# A nanobody on the surface of Nob1

The target is Nob1, an endoribonuclease from Thermoprotei. Our nanobody covers a helical face and the strand beside it, where exposed hydrophobic side chains lie among charged ones.

Target sequence: MCESKVPVLDTAALITKIILQIPTKQYTVAEVLDEVRDEESRKALRIALETGKLSIVKPSEESLKKVREVARKIGELANLSKTDLAVAALALDFKNRGLEPVIYTDDYSLQNLAKSLGITFHPIRTRGIARKRKYMVYCPACGYVASSENEKICPRCGHRLSRKPIS

Starting nanobody: EVQLVESGGGLVQPGGSLRLSCAASGSVSNIIYMAWYRQAPGKGRELVAGIFSGGDILYADSVKGRFTISRDNAKNTLYLQMNSLRPEDTAVYYCAFYFVVYGPGGKYSYWGQGTLVTVSS

Folding the sequences together gives this model.
């Protein structure tokens, strides 16, 4: 059974760079741009955009309204930033389209909101992922995946290849 | 659909200056990031300078203090003022614009065809 898992990142997930090492397409919201202000965080955002693995998506107004209503009912509205609410709304949009969103966050209030919306979340810290890891060699700029560990330069775009976990 | 057209490349002597322009046309809205990249023969493509929609700017270390990125939002045009040019700045320069999309699979970036800058005596 093939599932369409769709990672949706909060600001912390982007800044940690762990998520950018995953080969699957990832999504976040424009409100993250207001929170990515320091030079190191802007470089992480640039790399995510350049690799083609991150897209900025605007959540619907309907999902924003629904997310706020649920957050209020569970007592979390005051604990959630505008960005957190937009992240949840984007994930709700994906769920309503029949996809399987996964919100990457360590924020307990956002996790509680995700649970109430029936949306899966994943902690950012890798300590909670206890499985064997495999690695791939890939181009962070264009997404080319190397066939061997001996490749050092991307044949598509010329960027230096990187190593990342794949499981 | 967006088209980007670069201009302003050419041949210049070391120490000289050039100004690159990148004009965007078409359905230009919801830009999140605009950048100049360059690729020298036999080398990988590298960031030269970028500007986020909120105004924050990044420069490659090799061009800090010599190059200035700027934009004219009314004209949807990105600029790169290049001063104190060196032979190692010789490359094809590309502009790229990155956009907000409205669903999975939307096209999020557009690239120009490139403009050649040659710095030599």
């Amino acid at each position: 059974m093939c599932e369409s898992k769709v990672p949706v990142l909060d600001t912390a997930a982007l800044i940690t760079k762990i998520i950018l090492q995953i080969p699957t397409k990832q999504y976040t919201v424009a409100e993250v741009l207001d929170e990515v202000r320091d030079e190191e965080s802007r470089k992480a955002l640039r790399i995510a955009l350049e690799t083609g693995k991150l897209s900025i998506v605007k959540p619907s107004e309907e999902s924003l309204k629904k997310v706020r209503e649920v957050a209020r009912k569970i007592g979390e509205l005051a604990n959630l930033s505008k960005t957190d609410l937009a992240v949840a709304a984007l994930a709700l949009d994906f769920k309503n389209r029949g996809l399987e969103p996964v919100i990457y966050t360590d924020d307990y209030s956002l996790q509680n909101l995700a649970k109430s919306l029936g949306i899966t979340f994943h902690p950012i810290r890798t300590r909670g992922i206890a499985r064997k890891r495999k690695y791939m060699v890939y181009c962070p700029a264009c997404g080319y995946v190397a066939s061997s560990e001996n490749e050092k330069i991307c044949p598509r775009c010329g960027h230096r290849l990187s190593r990342k976990p794949i499981s | 659909e967006v088209q980007l057209v670069e201009s302003g490349g050419g041949l210049v002597q070391p120490g000289g200056s050039l100004r690159l322009s990148c004009a965007a046309s078409g359905s230009v809205s919801n830009i999140i990031y605009m950048a100049w990249y360059r690729q020298a023969p036999g080398k990988g493509r590298e960031l030269v300078a970028g500007i986020f929609s909120g105004g924050d700017i990044l420069y490659a270390d090799s061009v800090k203090g010599r190059f200035t990125i700027s934009r004219d939002n009314a004209k949807n045009t990105l600029y790169l003022q290049m001063n104190s040019l060196r032979p190692e700045d010789t490359a094809v320069y590309y502009c790229a614009f990155y956009f907000v999309v409205y669903g999975p699979g939307g096209k999020y970036s557009y690239w120009g065809q490139g403009t050649l800058v040659t710095v030599s005596s």

Numbering runs sequentially along each chain, without an antibody scheme. The target's helical face presents Arg42, Leu45, Arg46, Leu49 and Glu50. A loop through Gly52 leads into the strand bearing Ile56 and Val57, followed by Lys58.

All structures and binding changes here are computed predictions, unconfirmed by measurement. Each mutant is made from, and compared with, the best design so far, called the reference. We begin with the starting nanobody in that role.

## 1. Tyr98 to Ser

Tyr98 to Ser is predicted to loosen the binder's hold greatly. In the reference, this CDR3 ring lies against target Leu49 and Glu50. The mutant cannot be placed reliably, but serine is probably too small to cover that surface.

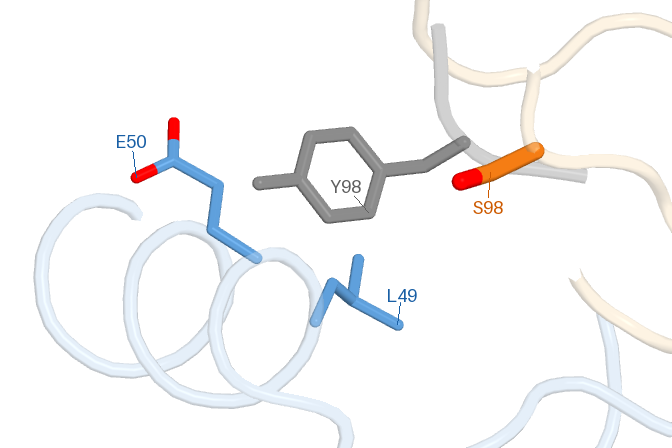
Tyr98 to Ser near Leu49 and Glu50, with the old side chain gray, the new one orange and target residues blue. In every panel, a dashed line is a polar contact in that particular model; the discussion ignores those that don't recur across predictions.

## 2. Phe52 to Asp

The Phe52 to Asp mutant should bind far less tightly than the reference. Phe52, in CDR2, rests on target Arg42 and Leu45. Aspartate might pair with arginine, but it offers leucine little nonpolar surface. With no trustworthy model of the mutant, we can only infer that the ring's packing is missed.

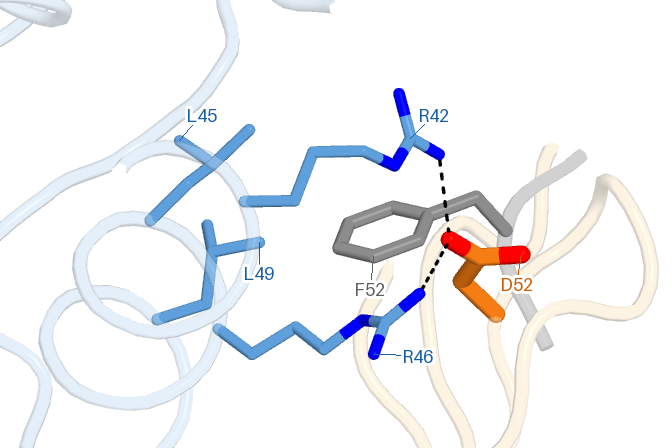
Phe52 to Asp beside target Arg42, Leu45, Arg46 and Leu49.

## 3. Tyr108 to Trp

Consider Tyr108 to Trp, which is predicted to hurt binding. This CDR3 tyrosine touches target Gly52 and hydrogen-bonds to its backbone. The mutant's position is uncertain, though the larger indole may fit poorly against the loop.

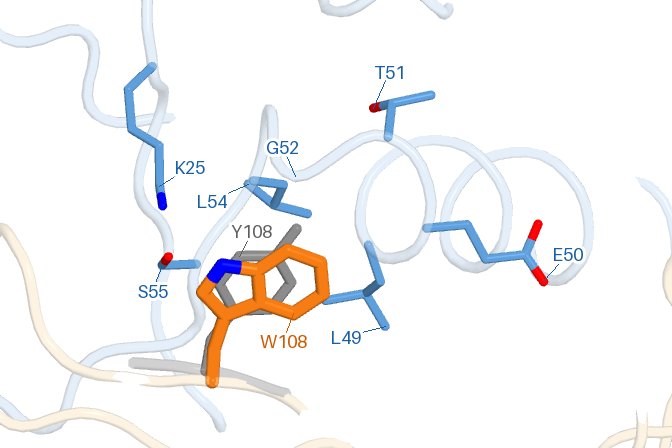
Tyr108 to Trp by the target segment from Leu49 to Ser55.

## 4. Phe52 to Ile

Phe52 to Ile is expected to weaken binding sharply, and no dependable complex emerges. Isoleucine keeps the hydrophobic character but is shorter and branched. Taken with the aspartate result, this suggests that target Arg42 and Leu45 favor a broad, flat ring.

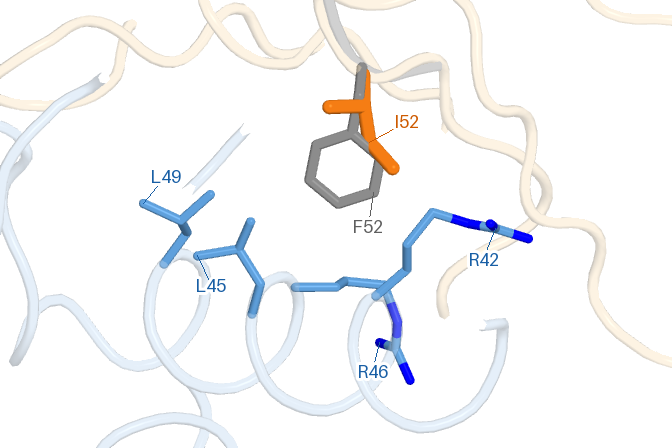
Phe52 to Ile, laid onto the reference pose, near target Arg42 and Leu45.

## 5. Tyr33 to Asp

In the Tyr33 to Asp mutant, the modelled interaction is much weaker. The CDR1 tyrosine leans on target Arg46, and the mutant's contacts are unresolved. An opposite charge apparently cannot replace a ring lying against the arginine.

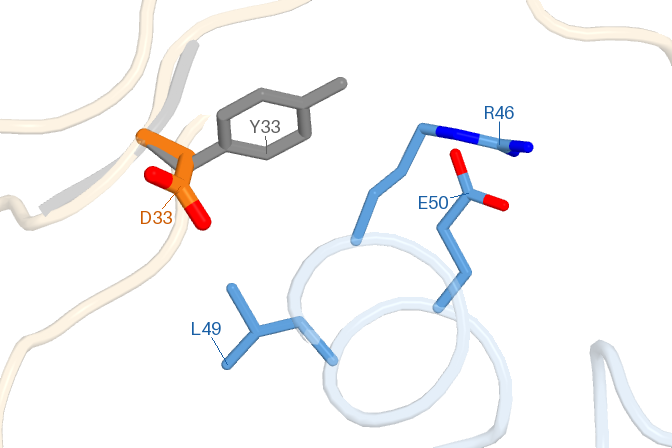
Tyr33 to Asp, overlaid on the reference pose, with target Arg46, Leu49 and Glu50.

## 6. Val100 to Ile

Val100 to Ile leaves the predicted hold looser. Val100, in CDR3, nestles against target Ile56, Val57 and Lys58. Isoleucine adds just one carbon, yet the binder can no longer be positioned with confidence, hinting at a snug site.

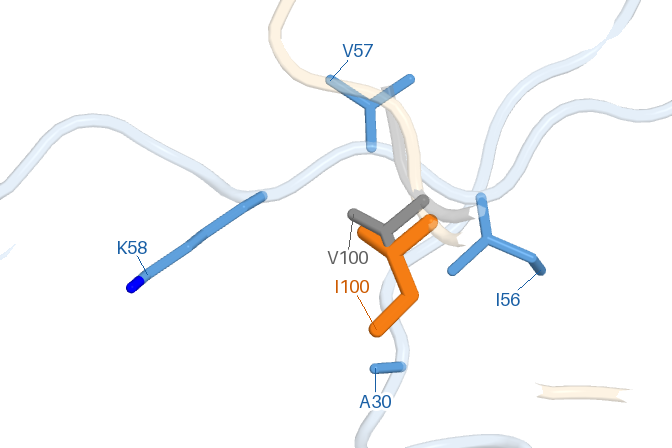
Val100 to Ile among target Ala30, Ile56, Val57 and Lys58.

## 7. Ile57 to Lys

The Ile57 to Lys mutant should bind about as well as the reference. Either side chain at this CDR2 position only grazes target Arg42, so the added charge probably stays too far away to matter. We keep the isoleucine.

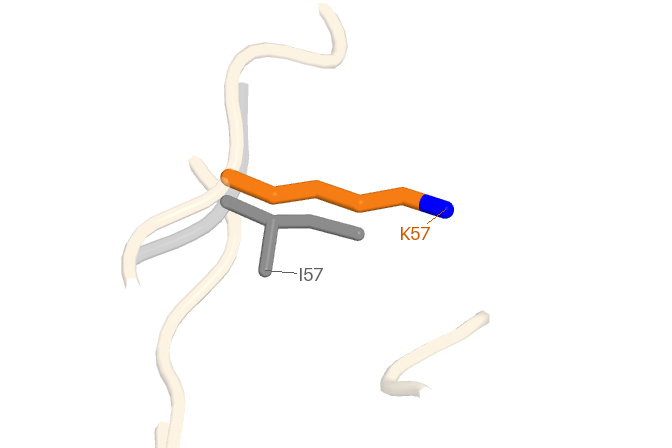
Ile57 to Lys, with no target residue close enough to draw.

## 8. Tyr33 to Trp

Take Tyr33 to Trp, which is predicted to hurt binding badly. Tryptophan could in principle cover target Arg46 as tyrosine does, but no reliable arrangement is found. Since both a small acid and a larger ring fare poorly, the site seems to select for tyrosine's size and shape.

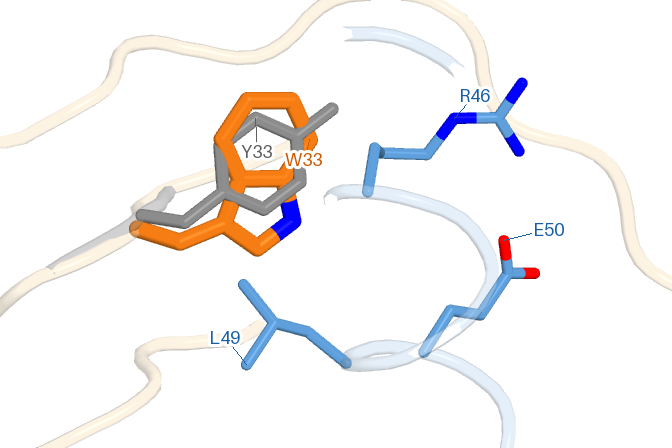
Tyr33 to Trp near target Arg46, Leu49 and Glu50.

## 9. Ile32 to Met

Ile32 to Met is expected to weaken binding. Ile32, in CDR1, meets a hydrophobic cluster formed by target Leu33, Leu49 and Ile56. The mutant's contacts are uncertain, but long, flexible methionine may fill this spot less neatly than compact isoleucine.

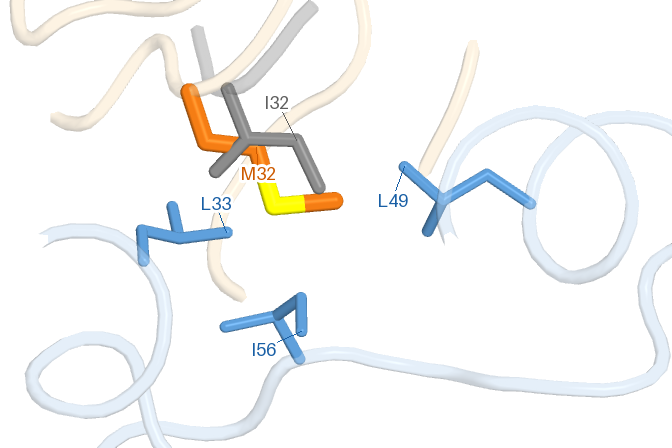
Ile32 to Met facing target Leu33, Leu49 and Ile56.

## 10. Tyr98 to Ala

With Tyr98 to Ala, the computed interaction is greatly weakened, and the binder's placement is unclear. Alanine, like serine, lacks the ring that covers target Leu49 and Glu50. Polar and nonpolar replacements fare alike, pointing to lost bulk as the likely cause.

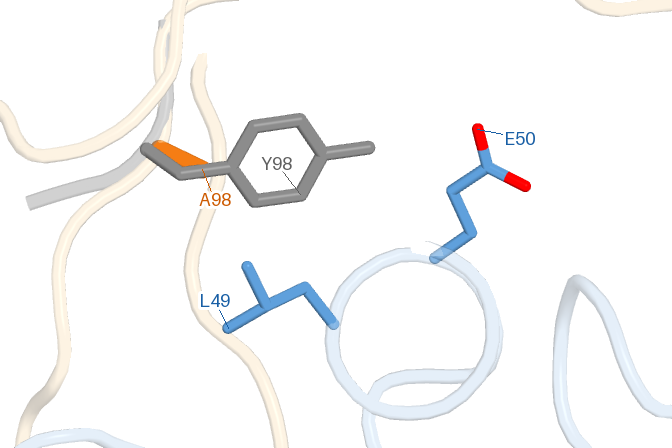
Tyr98 to Ala, superimposed on the reference pose, beside target Leu49 and Glu50.

## 11. Ile32 to Leu

Ile32 to Leu loosens the predicted hold and yields no convincing complex. Leucine has the same atoms as isoleucine but branches one carbon farther out. Together with methionine, it suggests that target Leu33, Leu49 and Ile56 prefer a side chain branched close to the backbone.

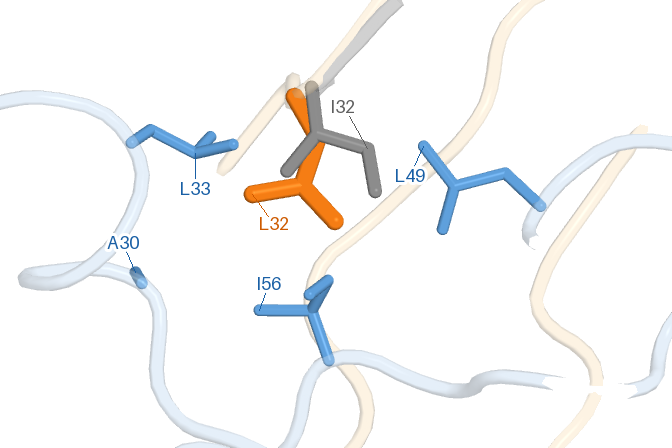
Ile32 to Leu among target Ala30, Leu33, Leu49 and Ile56.

## 12. Leu58 to Asp

The Leu58 to Asp mutant should bind far more tightly than the reference. The CDR2 leucine sits against three basic target residues, Arg42, Lys43 and Arg46. Aspartate exchanges that packing for a salt bridge with Arg42.

Two other salt bridges disappear: binder Asp56 with target Arg42, and binder Lys64 with target Glu39. The gain therefore probably reflects an acid well placed in a positive patch, rather than simply more ion pairs. This mutant becomes the reference.

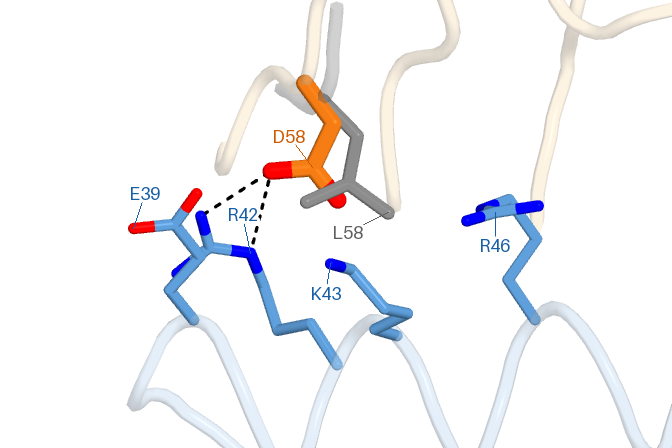
Leu58 to Asp beside target Glu39, Arg42, Lys43 and Arg46.

## 13. Tyr108 to Trp, with Asp58 present

Now consider Tyr108 to Trp in the new reference, where it is again predicted to hurt binding. Here tyrosine hydrogen-bonds to the backbones of target Leu49 and Gly52. Tryptophan keeps the Leu49 bond and still touches Gly52, but loses the bond to it. That loss need not be the cause, as the bulkier ring may simply sit awkwardly.

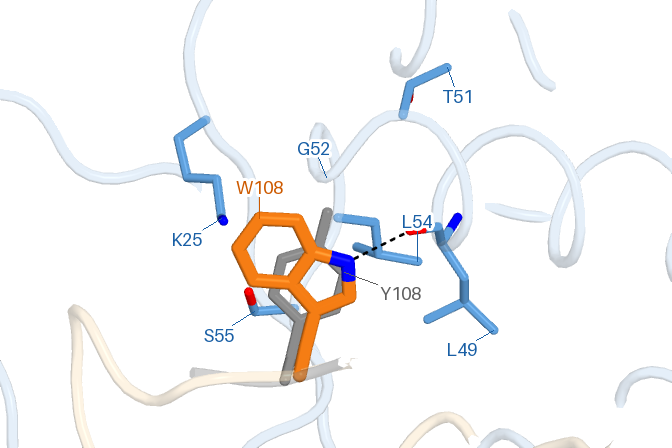
Tyr108 to Trp in the Asp58 design, near target Leu49 and Gly52.

## 14. Tyr108 to Gly

Tyr108 to Gly is expected to leave binding about as it is. Glycine makes no lasting contact with the target, and binder Tyr98 stops packing on target Glu50. Tyr108's hydrogen bonds thus seem dispensable, which favors bulk as the explanation for the tryptophan results. The reference stands.

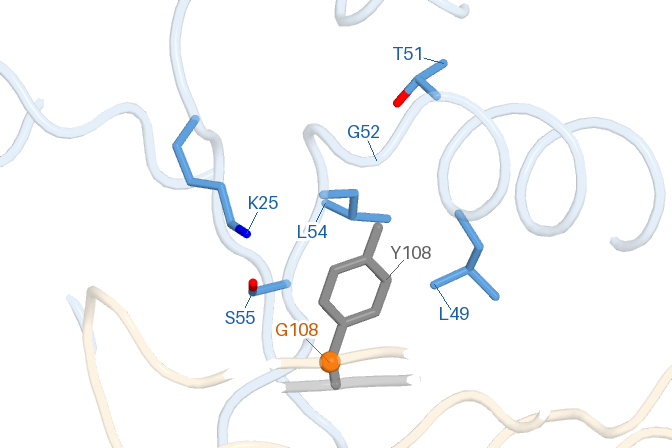
Tyr108 to Gly near target Leu49, Thr51 and Gly52.

## 15. Tyr108 to Pro

In the Tyr108 to Pro mutant, the modelled interaction is roughly preserved. Proline gives up tyrosine's hydrogen bonds and only brushes target Lys25, Leu54 and Ser55. Binder Tyr98 again loses target Glu50, while binder Val100 gains contact with target Ala30 and the backbone of binder Pro104 hydrogen-bonds to target Tyr27. These shifts may offset one another, and we retain tyrosine.

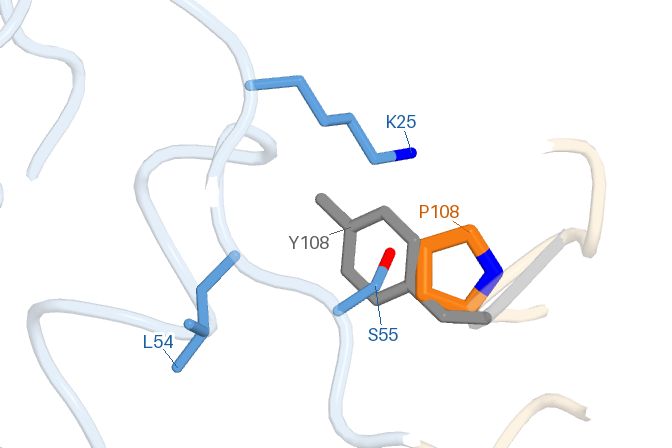
Tyr108 to Pro, with the reference binder laid onto the new pose, by target Lys25, Leu54 and Ser55.

## 16. Val101 to Arg

Val101 to Arg leaves the predicted hold much looser. This CDR3 residue pairs its backbone with those of target Ile56 and Lys58, while its side chain rests on target Val57. Arginine keeps the pairing and adds a hydrogen bond to target Ser55, but loses the Val57 packing and brings positive charge close to target Lys25.

Binder Tyr102 also loses a backbone hydrogen bond to target Arg97, and binder Pro104 no longer packs on target Tyr27. Repulsion and lost packing plausibly outweigh the new bond.

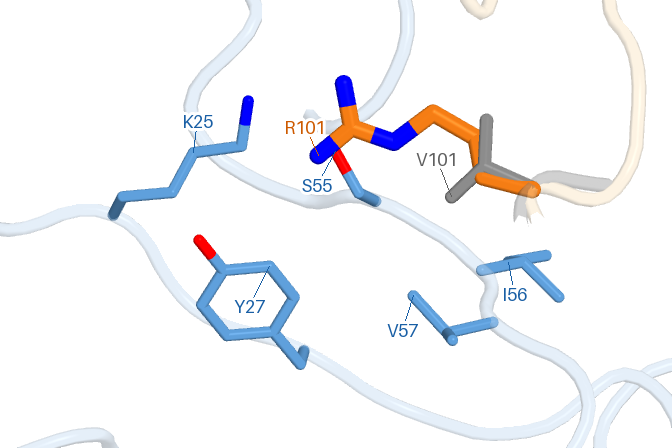
Val101 to Arg near target Lys25, Tyr27, Ser55, Ile56 and Val57.

## 17. Gly105 to Asp

The Gly105 to Asp mutant should bind more tightly than the reference. The CDR3 glycine skims target Tyr27, whereas aspartate has no steady partner on the target. Neighboring Pro104 gains a backbone hydrogen bond to Tyr27, but that bond also appears with Tyr108 to Pro without a net benefit. The contacts therefore do not fully explain the gain. Asp105 is carried forward.

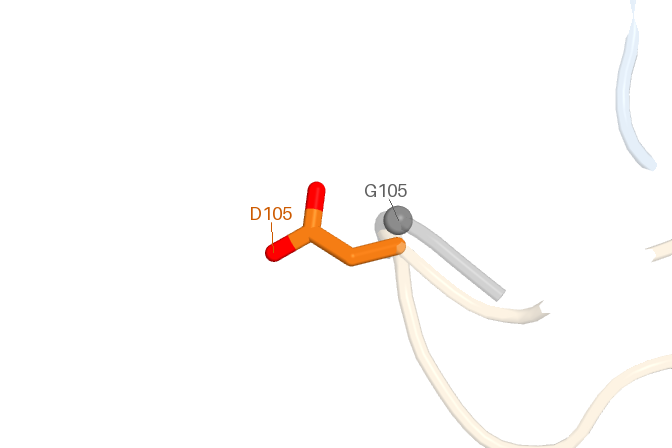
Gly105 to Asp, with no target residue near enough to show.

## What this target wants

The best design combines Leu58 to Asp with Gly105 to Asp. It is predicted to bind far better than the starting nanobody, with a confidently modelled interface.

Final nanobody: EVQLVESGGGLVQPGGSLRLSCAASGSVSNIIYMAWYRQAPGKGRELVAGIFSGGDIDYADSVKGRFTISRDNAKNTLYLQMNSLRPEDTAVYYCAFYFVVYGPDGKYSYWGQGTLVTVSS

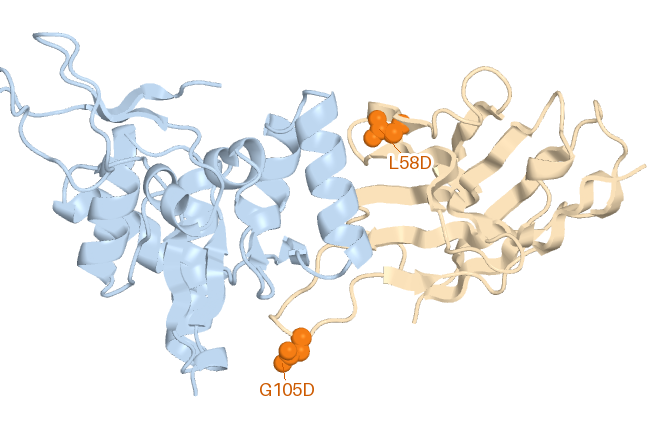
The final complex, with the target pale blue, the binder pale orange and the side chains of Asp58 and Asp105 as orange spheres.

On the helical face, the predictions favor three binder rings: Tyr33 on target Arg46, Phe52 on target Arg42 and Leu45, and Tyr98 on target Leu49. They also favor an acid at binder position 58, paired with target Arg42. Framework Tyr37 hydrogen-bonds to target Glu50, though it remains untested.

Toward the strand, compact, branched hydrophobic side chains are preferred. Binder Ile32 meets target Leu33 and Ile56, while binder Val100 and Val101 lie along target Ile56 to Lys58. At the margins of the binder, Asp105 helps for uncertain reasons, position 57 tolerates lysine, and position 108 accepts glycine or proline.

The predictions argue against trading the three rings for smaller residues, even acids near arginine. They also disfavor tryptophan at binder positions 33 and 108, seemingly conservative swaps at 32 and 100, and arginine at 101, beside target Lys25.